Biochemist: Which surface of the target does the binder cover? We have an ACT domain-containing protein from Clostridia, possibly just one domain of it, and a 68-residue minibinder.

Target sequence: MIIKQLSVFVENKKGRLLSIVEILAENDIDISSLSIADTADFGVLRLIVDKPNEAKAALKEAGIVVKITDVVAVVMEDAPGGVAAALRVVYDNDIDVEYMYAAIGKTTGKALMVLRPSDLEKAEEVLTKAGFGAVNPGDIYRI

Starting binder sequence: SSEEFRREIKEFLRRIISGLQDYLWDVLEEHVLNSGASEEDREYFREEYREVMRFIRELLKILKILDQ

Here is the predicted structure of the unmutated complex.
Amino acid sequence: MIIKQLSVFVENKKGRLLSIVEILAENDIDISSLSIADTADFGVLRLIVDKPNEAKAALKEAGIVVKITDVVAVVMEDAPGGVAAALRVVYDNDIDVEYMYAAIGKTTGKALMVLRPSDLEKAEEVLTKAGFGAVNPGDIYRI
Amino acid sequence: SSEEFRREIKEFLRRIISGLQDYLWDVLEEHVLNSGASEEDREYFREEYREVMRFIRELLKILKILDQ
């Protein structure tokens, strides 16, 4: 399933992460997953939220540099080898992965895997055919 | 009406701010995120970010005054 990720520039990470989370909370926006890719001076915060367009607007109003990025979401069993099985499908179909991150479902025993593949539509197709693509939209934001 | 004019000015400022933020993201991607960034690339982005954000902050101040 192709979903919207927030990509947020974070300069001087001390205090900036709290500021971003507080803005989202003030706007009643739930965060289901996050990942930080960083250097010593700055980073990119990657977020999956329930209201991505509202989140982008709120962060922009606060002067925060943010973009919506399309990514692939896969829900799988929270069991050994699940991630490896999904990645094997992607690589066997000649699709590279720029990055990935995951969240473990607290109530479902399922895991959400988010990936940025070299070919979004092909990755969604091959993962769906392999049985990884059956995702209810609510499950992405509730794990 | 004066309320409609004020609303139109606010919307115009928001579009300018958003465009400048999108520009900064494009500079970040081009110079820092897409390859092993050199120190020159990172410094170029830092300088652009600093200058453009200074301007964005001034526009945000005007936007706050108009939101009173």
């Amino acid at each position: 399933m192709i979903i919207k990720q927030l990509s947020v520039f974070v300069e001087n990470k001390k205090g900036r992460l709290l500021s971003i989370v507080e803005i989202l909370a003030e706007n009643d926006i739930d965060i289901s997953s996050l990942s930080i890719a960083d250097t010593a001076d700055f980073g990119v915060l990657r977020l999956i939220v329930d209201k991505p367009n509202e989140a982008k607007a709120a962060l922009k109003e606060a002067g925060i540099v943010v973009k919506i990025t399309d990514v692939v979401a896969v829900v799988m069993e929270d069991a050994p080898g699940g991630v490896a099985a999904a990645l094997r499908v992607v690589y066997d179909n000649d699709i590279d992965v720029e990055y990935m991150y995951a969240a473990i479902g607290k109530t479902t025993g399922k895991a959400l895997m988010v990936l940025r593949p070299s070919d979004l539509e092909k990755a969604e197709e091959v993962l769906t055919k392999a049985g990884f693509g059956a995702v209810n939209p609510g499950d992405i934001y509730r794990i | 009406s004066s309320e409609e004019f004020r609303r139109e000015i606010k919307e115009f400022l928001r579009r300018i701010i958003s465009g400048l933020q999108d520009y900064l993201w494009d500079v970040l991607e081009e110079h820092v995120l897409n390859s092993g960034a050199s120190e020159e690339d990172r410094e170029y982005f830092r300088e652009e970010y600093r200058e453009v954000m200074r301007f964005i902050r001034e526009l945000l101040k005007i936007l706050k005054i108009l939101d009173q």

Structural biologist: The binder lays two helices across a patch of the target's strands that includes F9, F42, V44 and V65. Around it lie charged target residues: E11 and K67 on strands, D41 in a loop, and K60 and E61 on a helix. Every structure and binding outcome here comes from computation, with no experimental measurement behind it.

Biochemist: The best design so far is our reference, beginning with the starting sequence. The first trial is Q21T, in the binder's first helix. The glutamine rests against target K60 and hydrogen-bonds to the backbone of K60 and I64. Does the change improve predicted binding?

Structural biologist: Yes, predicted binding improves, and T21 enters the reference. The threonine gives up those hydrogen bonds and sits against target G63, while binder W25 loses touch with target V8 and F9. A compact side chain may fit more easily beside this target loop.

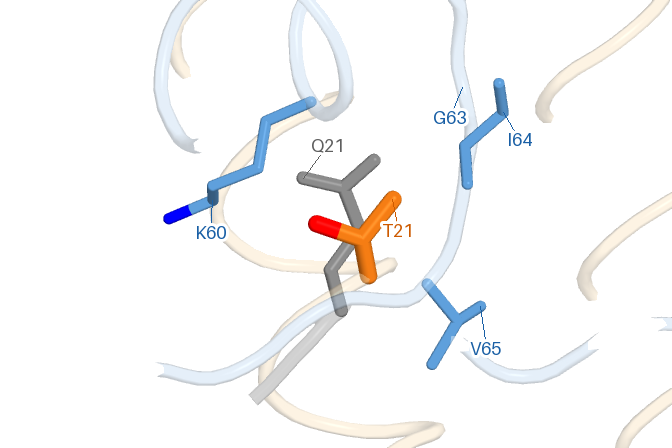
Q21T beside target K60, G63, I64 and V65, with the old side chain gray, the new one orange and target residues blue. Each close-up shows one of several predicted models, with close polar atoms joined by dashes; the text goes by what most predictions agree on, which may be fewer bonds.

Biochemist: Next come T21S, D22I and R46K together. T21 touches target G63, while D22 and the second helix's R46 form salt bridges with target K60 and D41, respectively. In which direction do they push predicted binding?

Structural biologist: Sharply downward, with no reliable placement of the binder. Isoleucine cannot make a salt bridge, serine offers less surface and lysine shortens the positive side chain, but their effects cannot be separated.

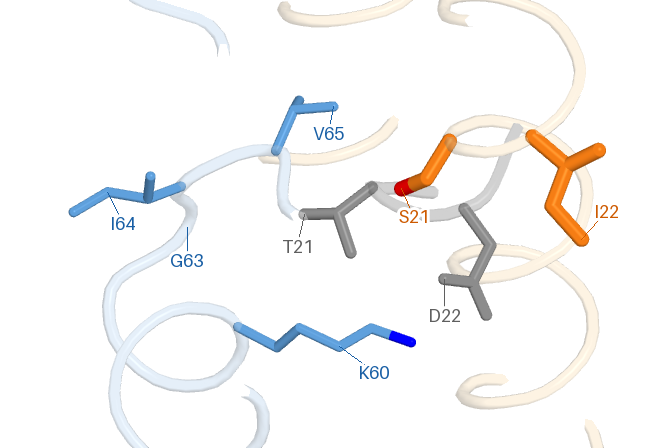
T21S and D22I near target K60, G63, I64 and V65.

Biochemist: W25, in the first helix, lies against target S7, V65 and K67. Is W25Y a predicted gain, loss or wash?

Structural biologist: A loss, so tryptophan stays. Tyrosine keeps those neighbors and adds target V66, and binder L33 reaches target V44. The contacts alone don't explain the decline, though the broader tryptophan ring may cover these strands better in this design.

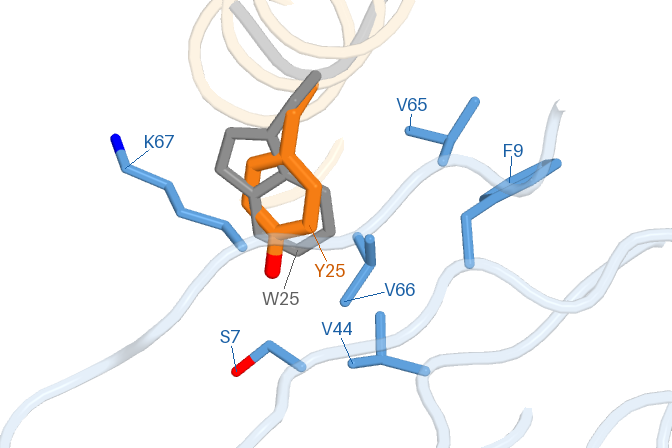
W25Y among target S7, F9, V44, V65, V66 and K67.

Biochemist: Binder L60, in the second helix, touches target A62. Would ordering L60V be expected to give me a better binder?

Structural biologist: Yes, a better one by prediction, and V60 is carried forward. Valine still touches A62. Elsewhere, binder I56 meets target G63, binder L63 meets target E61, and binder R57 forms a salt bridge with target E11. The shorter side chain may let this helix settle closer.

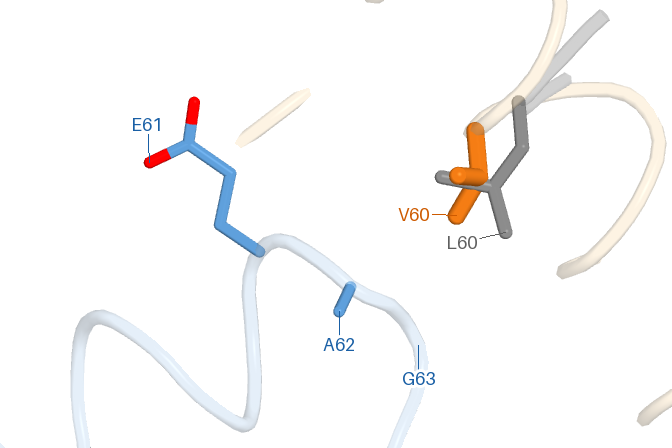
L60V beside target E61, A62 and G63.

Biochemist: W25Y is tried on this updated reference, where the tryptophan still touches target S7, V65 and K67. Has predicted binding improved?

Structural biologist: No, it has declined. Tyrosine again adds target V66 and binder L33 reaches target V44, but binder R57 loses its salt bridge to E11. The smaller ring may shift how the whole binder sits.

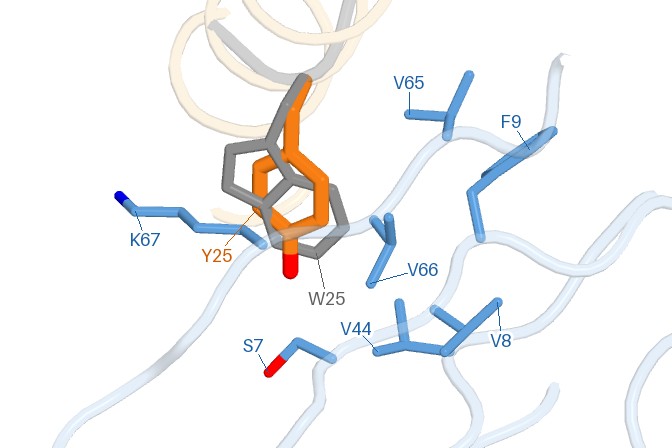
W25Y among target S7, V8, F9, V44, V65, V66 and K67.

Biochemist: Binder T21 now nestles against target G63 and V65. Which way does T21R move predicted binding?

Structural biologist: Steeply downward, and no convincing complex emerges. Arginine is long and positive, so it probably crowds the loop and may also be repelled by the target's nearby K60.

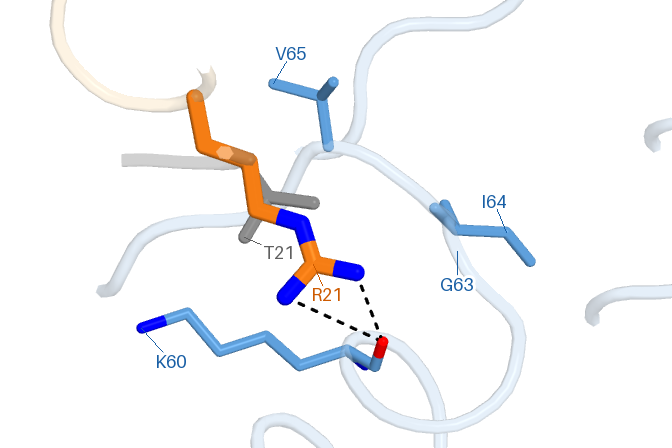
T21R near target K60, G63, I64 and V65.

Biochemist: The next trial combines W25Y, V32Y and L63I. W25 touches target S7, V65 and K67, V32 in the first helix touches target F42, and L63 in the second touches target E61. Gain, loss or wash in the prediction?

Structural biologist: A large loss, leaving the binder's position uncertain. W25Y was already unfavorable alone and may contribute, but this trial cannot tell us what either of the other changes does.

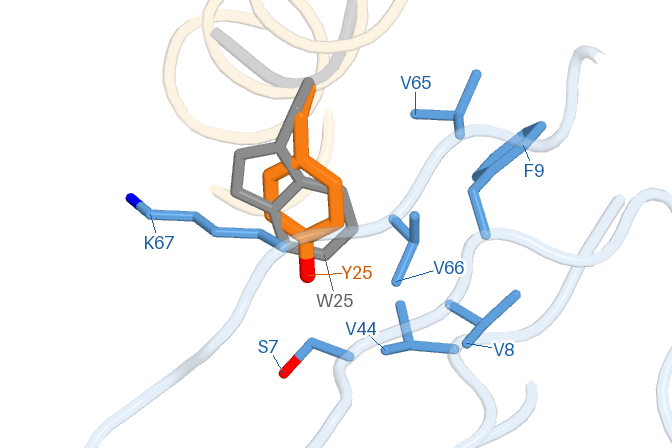
W25Y, one of the combined changes, with target S7, V8, F9, V44, V65, V66 and K67.

Biochemist: Binder D22 pairs with target K60, and D22E keeps the negative charge. Should I expect a better binder if I order it?

Structural biologist: No, a worse one is predicted. The salt bridge survives, and binder W25 even regains target V8 and F9, so the contacts offer no clear explanation. Glutamate's longer, more flexible side chain may cost more to hold in place.

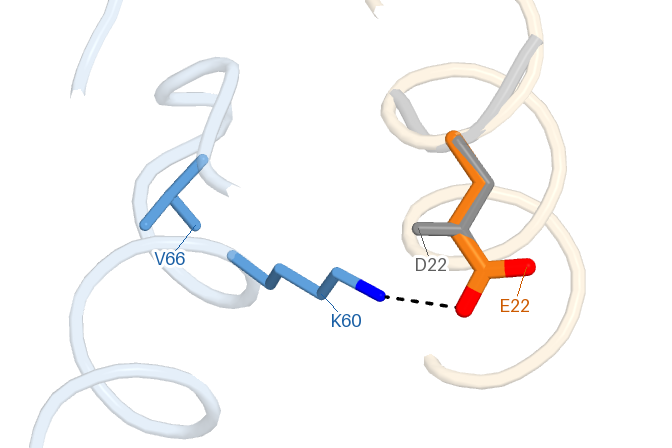
D22E with target K60 and V66.

Biochemist: F45, in the binder's second helix, leans on target F9. Does F45L improve on the reference's predicted binding?

Structural biologist: No, it declines badly. Leucine makes no lasting contact with the target, and binder Y49 loses a hydrogen bond to target E11, although binder W25 picks up F9. Leucine probably lacks the reach and flat face with which phenylalanine meets the target's ring.

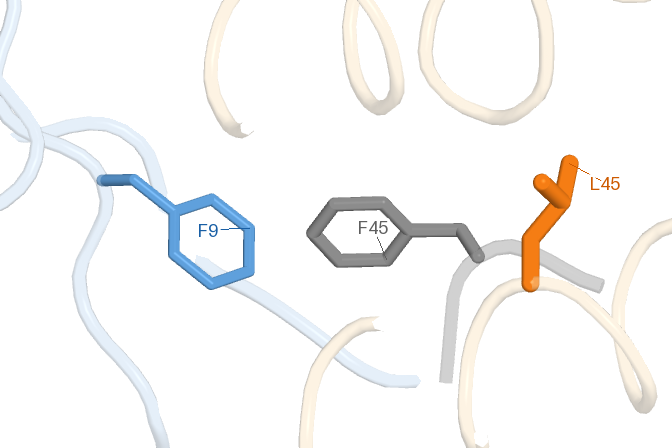
F45L beside target F9.

Biochemist: L28, in the first helix, also touches target F9. In which direction does L28A push predicted binding?

Structural biologist: It stays about level, and the reference keeps leucine. Alanine still touches F9, and binder W25 and L33 now reach it too, with W25 adding target V8. Those neighbors seem to make up for the missing bulk.

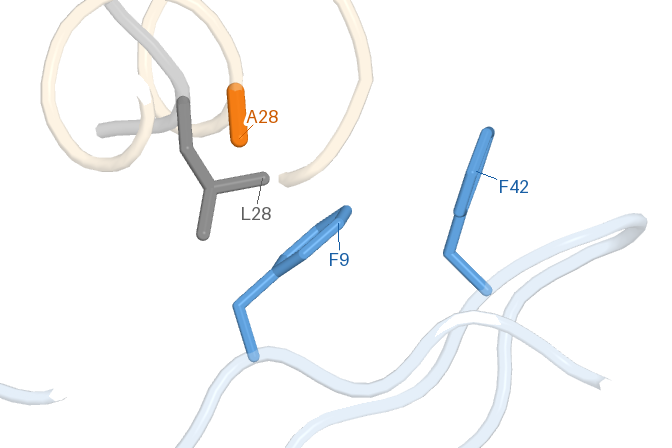
L28A beside target F9 and F42.

Biochemist: Now take T21V, L28A and R42F together. T21 touches target G63 and V65, L28 touches target F9, and binder R42, in the second helix, has no persistent partner on the target. Predicted gain, loss or wash?

Structural biologist: A heavy loss. V21 touches target K60 and V65, A28 keeps F9, and the new phenylalanine meets the target's own F42. Binder W25 spreads onto target V8, F9 and V44, but binder R57 loses its bridge to E11. Since L28A alone was neutral, suspicion falls on the other changes or the combination. More hydrophobic contact evidently doesn't guarantee a better prediction.

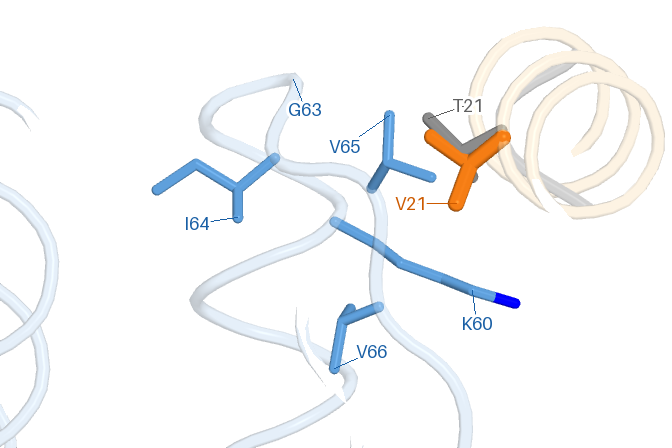
T21V near target K60, G63, I64, V65 and V66.

Biochemist: W25H puts histidine where tryptophan touches target S7, V65 and K67. Would ordering that get me a better predicted binder?

Structural biologist: No, a far worse one, with no dependable docked arrangement. Histidine is aromatic, but probably too small and polar to cover V65 and the hydrocarbon part of K67.

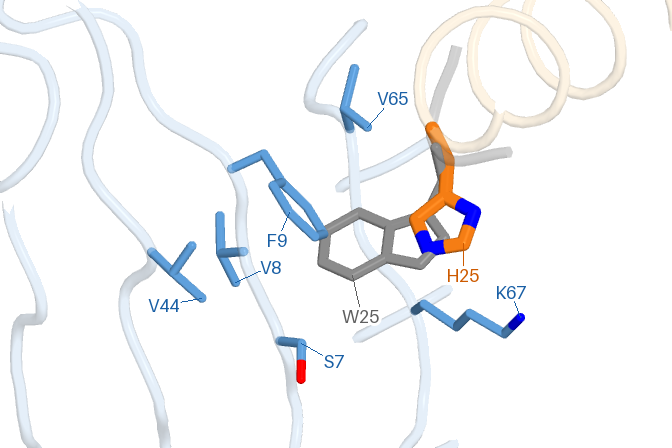
W25H among target S7, V8, F9, V44, V65 and K67.

Biochemist: Here is L63I alone, where the binder's leucine rests against target E61. Is predicted binding better than the reference's?

Structural biologist: No, it is worse. Isoleucine only grazes E61, binder V60 loses target A62, and binder R57 loses its bridge to E11. Branching next to the backbone may disturb the seating of this end of the helix.

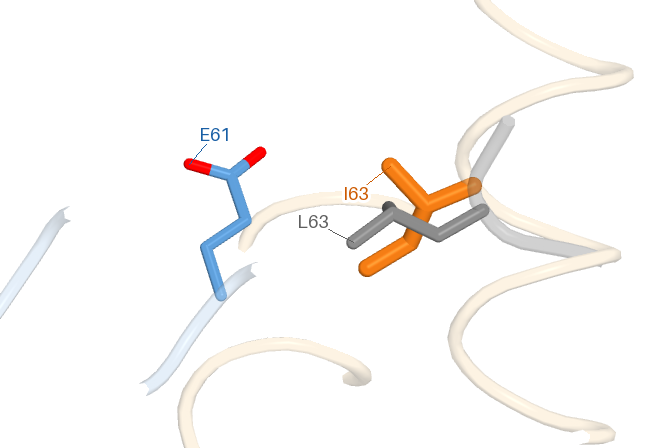
L63I beside target E61.

Biochemist: Next are R14K, F45L and R46Y. R14, in the first helix, lies along target E61 and forms a salt bridge with it. F45 touches target F9, and R46 pairs with target D41. Where does predicted binding go?

Structural biologist: Downward. K14 keeps the bridge, L45 has no stable target contact, and Y46 gives up D41 and merely brushes E11. Binder W25 gains target F9 and binder L33 gains target F42, while binder L63 and D67 move away from E61. F45L is a plausible cause, yet it did more damage alone, so something in this combination may partly compensate.

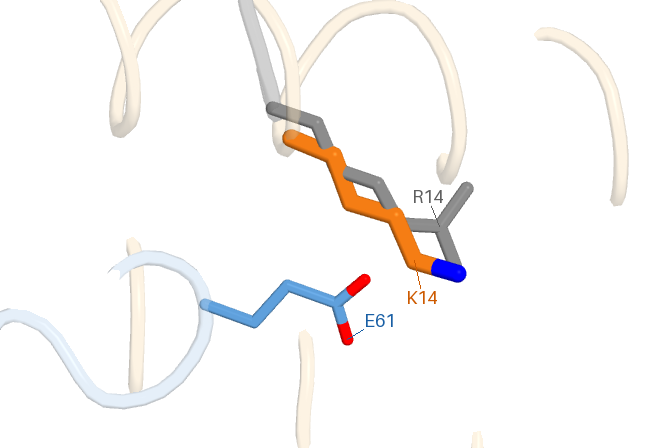
R14K beside target E61.

Biochemist: Consider V32Y, I65K and D67S. V32 touches target F42. Near the end of the second helix, binder I65 has no regular target contact, and binder D67 sits close to the like-charged target E61. Do the predictions call it a gain, loss or wash?

Structural biologist: A gain, and all three changes join the reference. Y32 lies against target T39, D41 and F42 and hydrogen-bonds to D41. Binder L28 and L33 also reach F42, and binder W25 reaches F9. Neither K65 nor S67 of the binder holds a target contact. Tyrosine's reach into the loop and relief of charge repulsion could both help, but neither is isolated here.

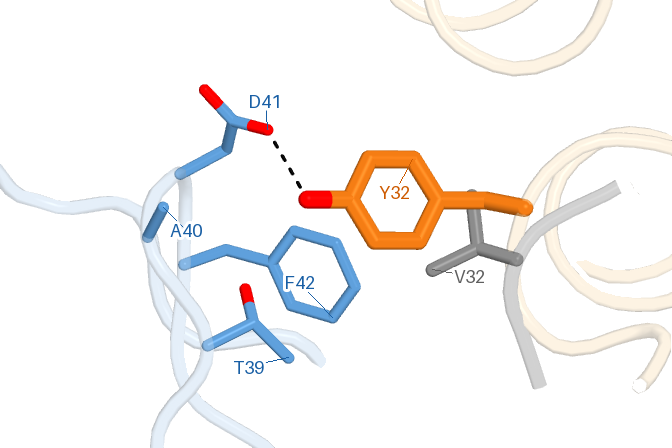
V32Y with target T39, A40, D41 and F42.

Biochemist: Binder W25 now covers target S7, F9, V65, V66 and K67. Would W25R be expected to give me a better binder?

Structural biologist: No, a much worse one, for which no trustworthy bound position is found. Arginine likely fails to replace the broad ring surface, and it would bring positive charge close to target K67.

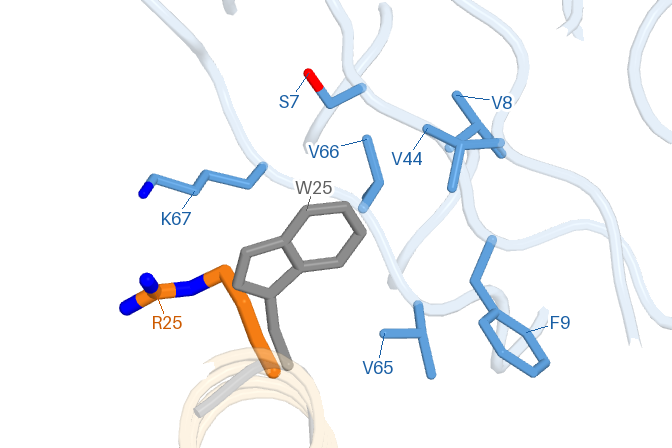
W25R, laid onto the earlier design's pose, among target S7, V8, F9, V44, V65, V66 and K67.

Biochemist: This trial brings L28A, G36N and Y49W. L28 touches target F9 and F42, and G36, in the loop between the binder's helices, has no settled target contact. Y49, in the second helix, touches target F9 and E11 and hydrogen-bonds to E11. Has predicted binding improved?

Structural biologist: Yes, it has, and all three are kept. W49 retains tyrosine's contacts and hydrogen bond while extending to target F42 and V65. A28 touches just F9, and N36 stays off the target. Binder Y32 leaves D41, hydrogen-bonds to T39 and gains F9, while binder L33 moves from F42 to F9. Alanine may make room for the larger ring, though the credit belongs to the set.

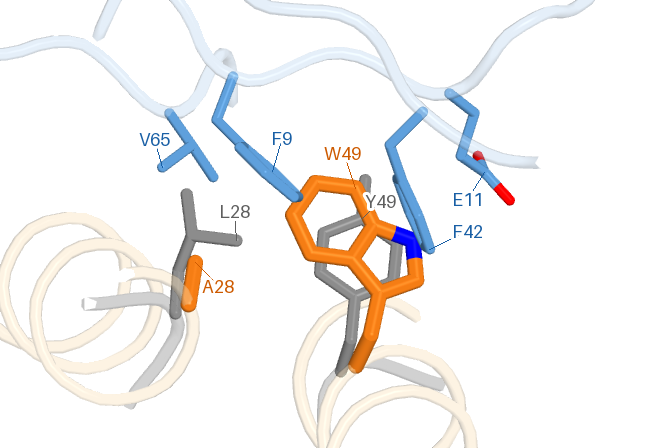
Y49W and L28A with target F9, E11, F42 and V65.

Biochemist: In this reference, W25 touches target S7, V8, F9, V65 and K67. Which way does W25Y push predicted binding here?

Structural biologist: Neither way to speak of, so the reference keeps tryptophan. Tyrosine trades V8 for V66 and holds the rest. With binder W49 and Y32 also covering the patch, the interface may depend less on ring size at position 25. The same change can cost something in one design and little in another.

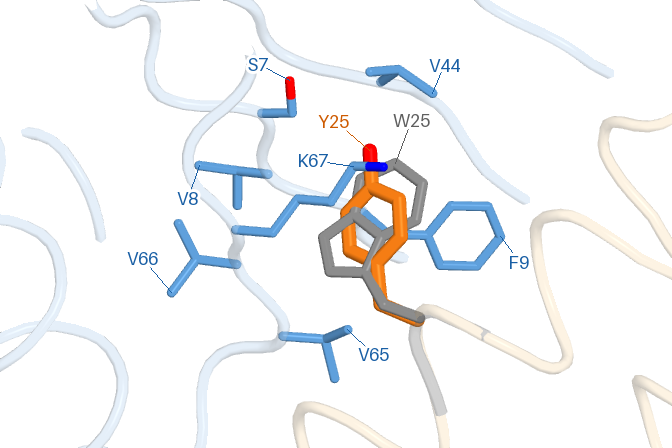
W25Y in the updated design, among target S7, V8, F9, V44, V65, V66 and K67.

Biochemist: Binder Y32 touches target F9, T39 and F42, and hydrogen-bonds to T39. Is Y32F a predicted gain, loss or wash?

Structural biologist: A loss, so tyrosine stays. Phenylalanine keeps F9 and F42 but loses T39. Although binder L33 gains F42, binder F45 loses F9 and F42, and binder T21 loses V65. Only the hydroxyl is removed, which suggests that its hydrogen bond helps position the surrounding interface.

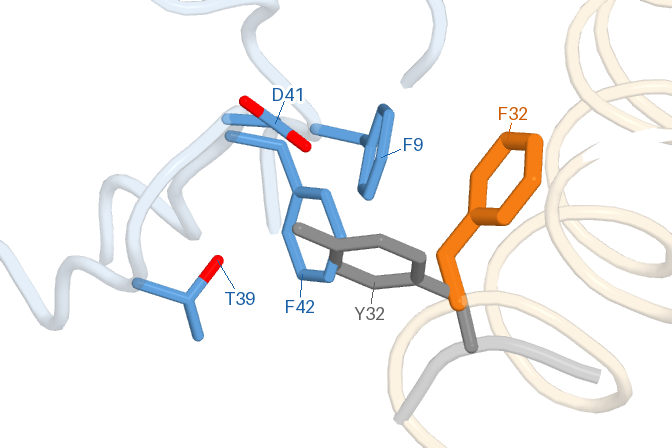
Y32F with target F9, T39, D41 and F42.

Biochemist: Which design comes out best overall?

Structural biologist: The one carrying Q21T, L28A, V32Y, G36N, Y49W, L60V, I65K and D67S. It is predicted to bind far better than the start, with a confidently modelled interface.

Final binder sequence: SSEEFRREIKEFLRRIISGLTDYLWDVAEEHYLNSNASEEDREYFREEWREVMRFIRELVKILKKLSQ

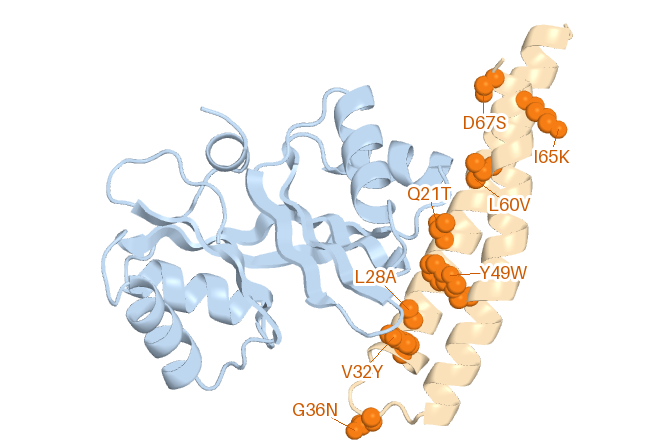
The whole final complex, with the target pale blue, the binder pale orange and side chains that differ from the start as orange spheres.

Biochemist: So what does this target want from a binder?

Structural biologist: The predictions favor aromatic cover over target F9, F42 and V65. On the binder, that means phenylalanine at 45, tyrosine at 32 with its hydroxyl reaching target T39, and a large ring at 25, where tryptophan is most dependable and tyrosine matches it only in the final design. Tryptophan at 49 with alanine at 28 belongs to a favored combination. Beside the target's helix and adjoining loop, they favor compact threonine at 21 and valine at 60, with leucine at 63.

Around the rim, the best model pairs binder R14 with target E61, D22 with target K60, E29 with target K67, R46 with target D41 and R57 with target E11, though most of these pairs are never tested alone. The predictions argue against arginine at 21, histidine or arginine at 25, and even the conservative-looking D22E, Y32F, F45L and L63I.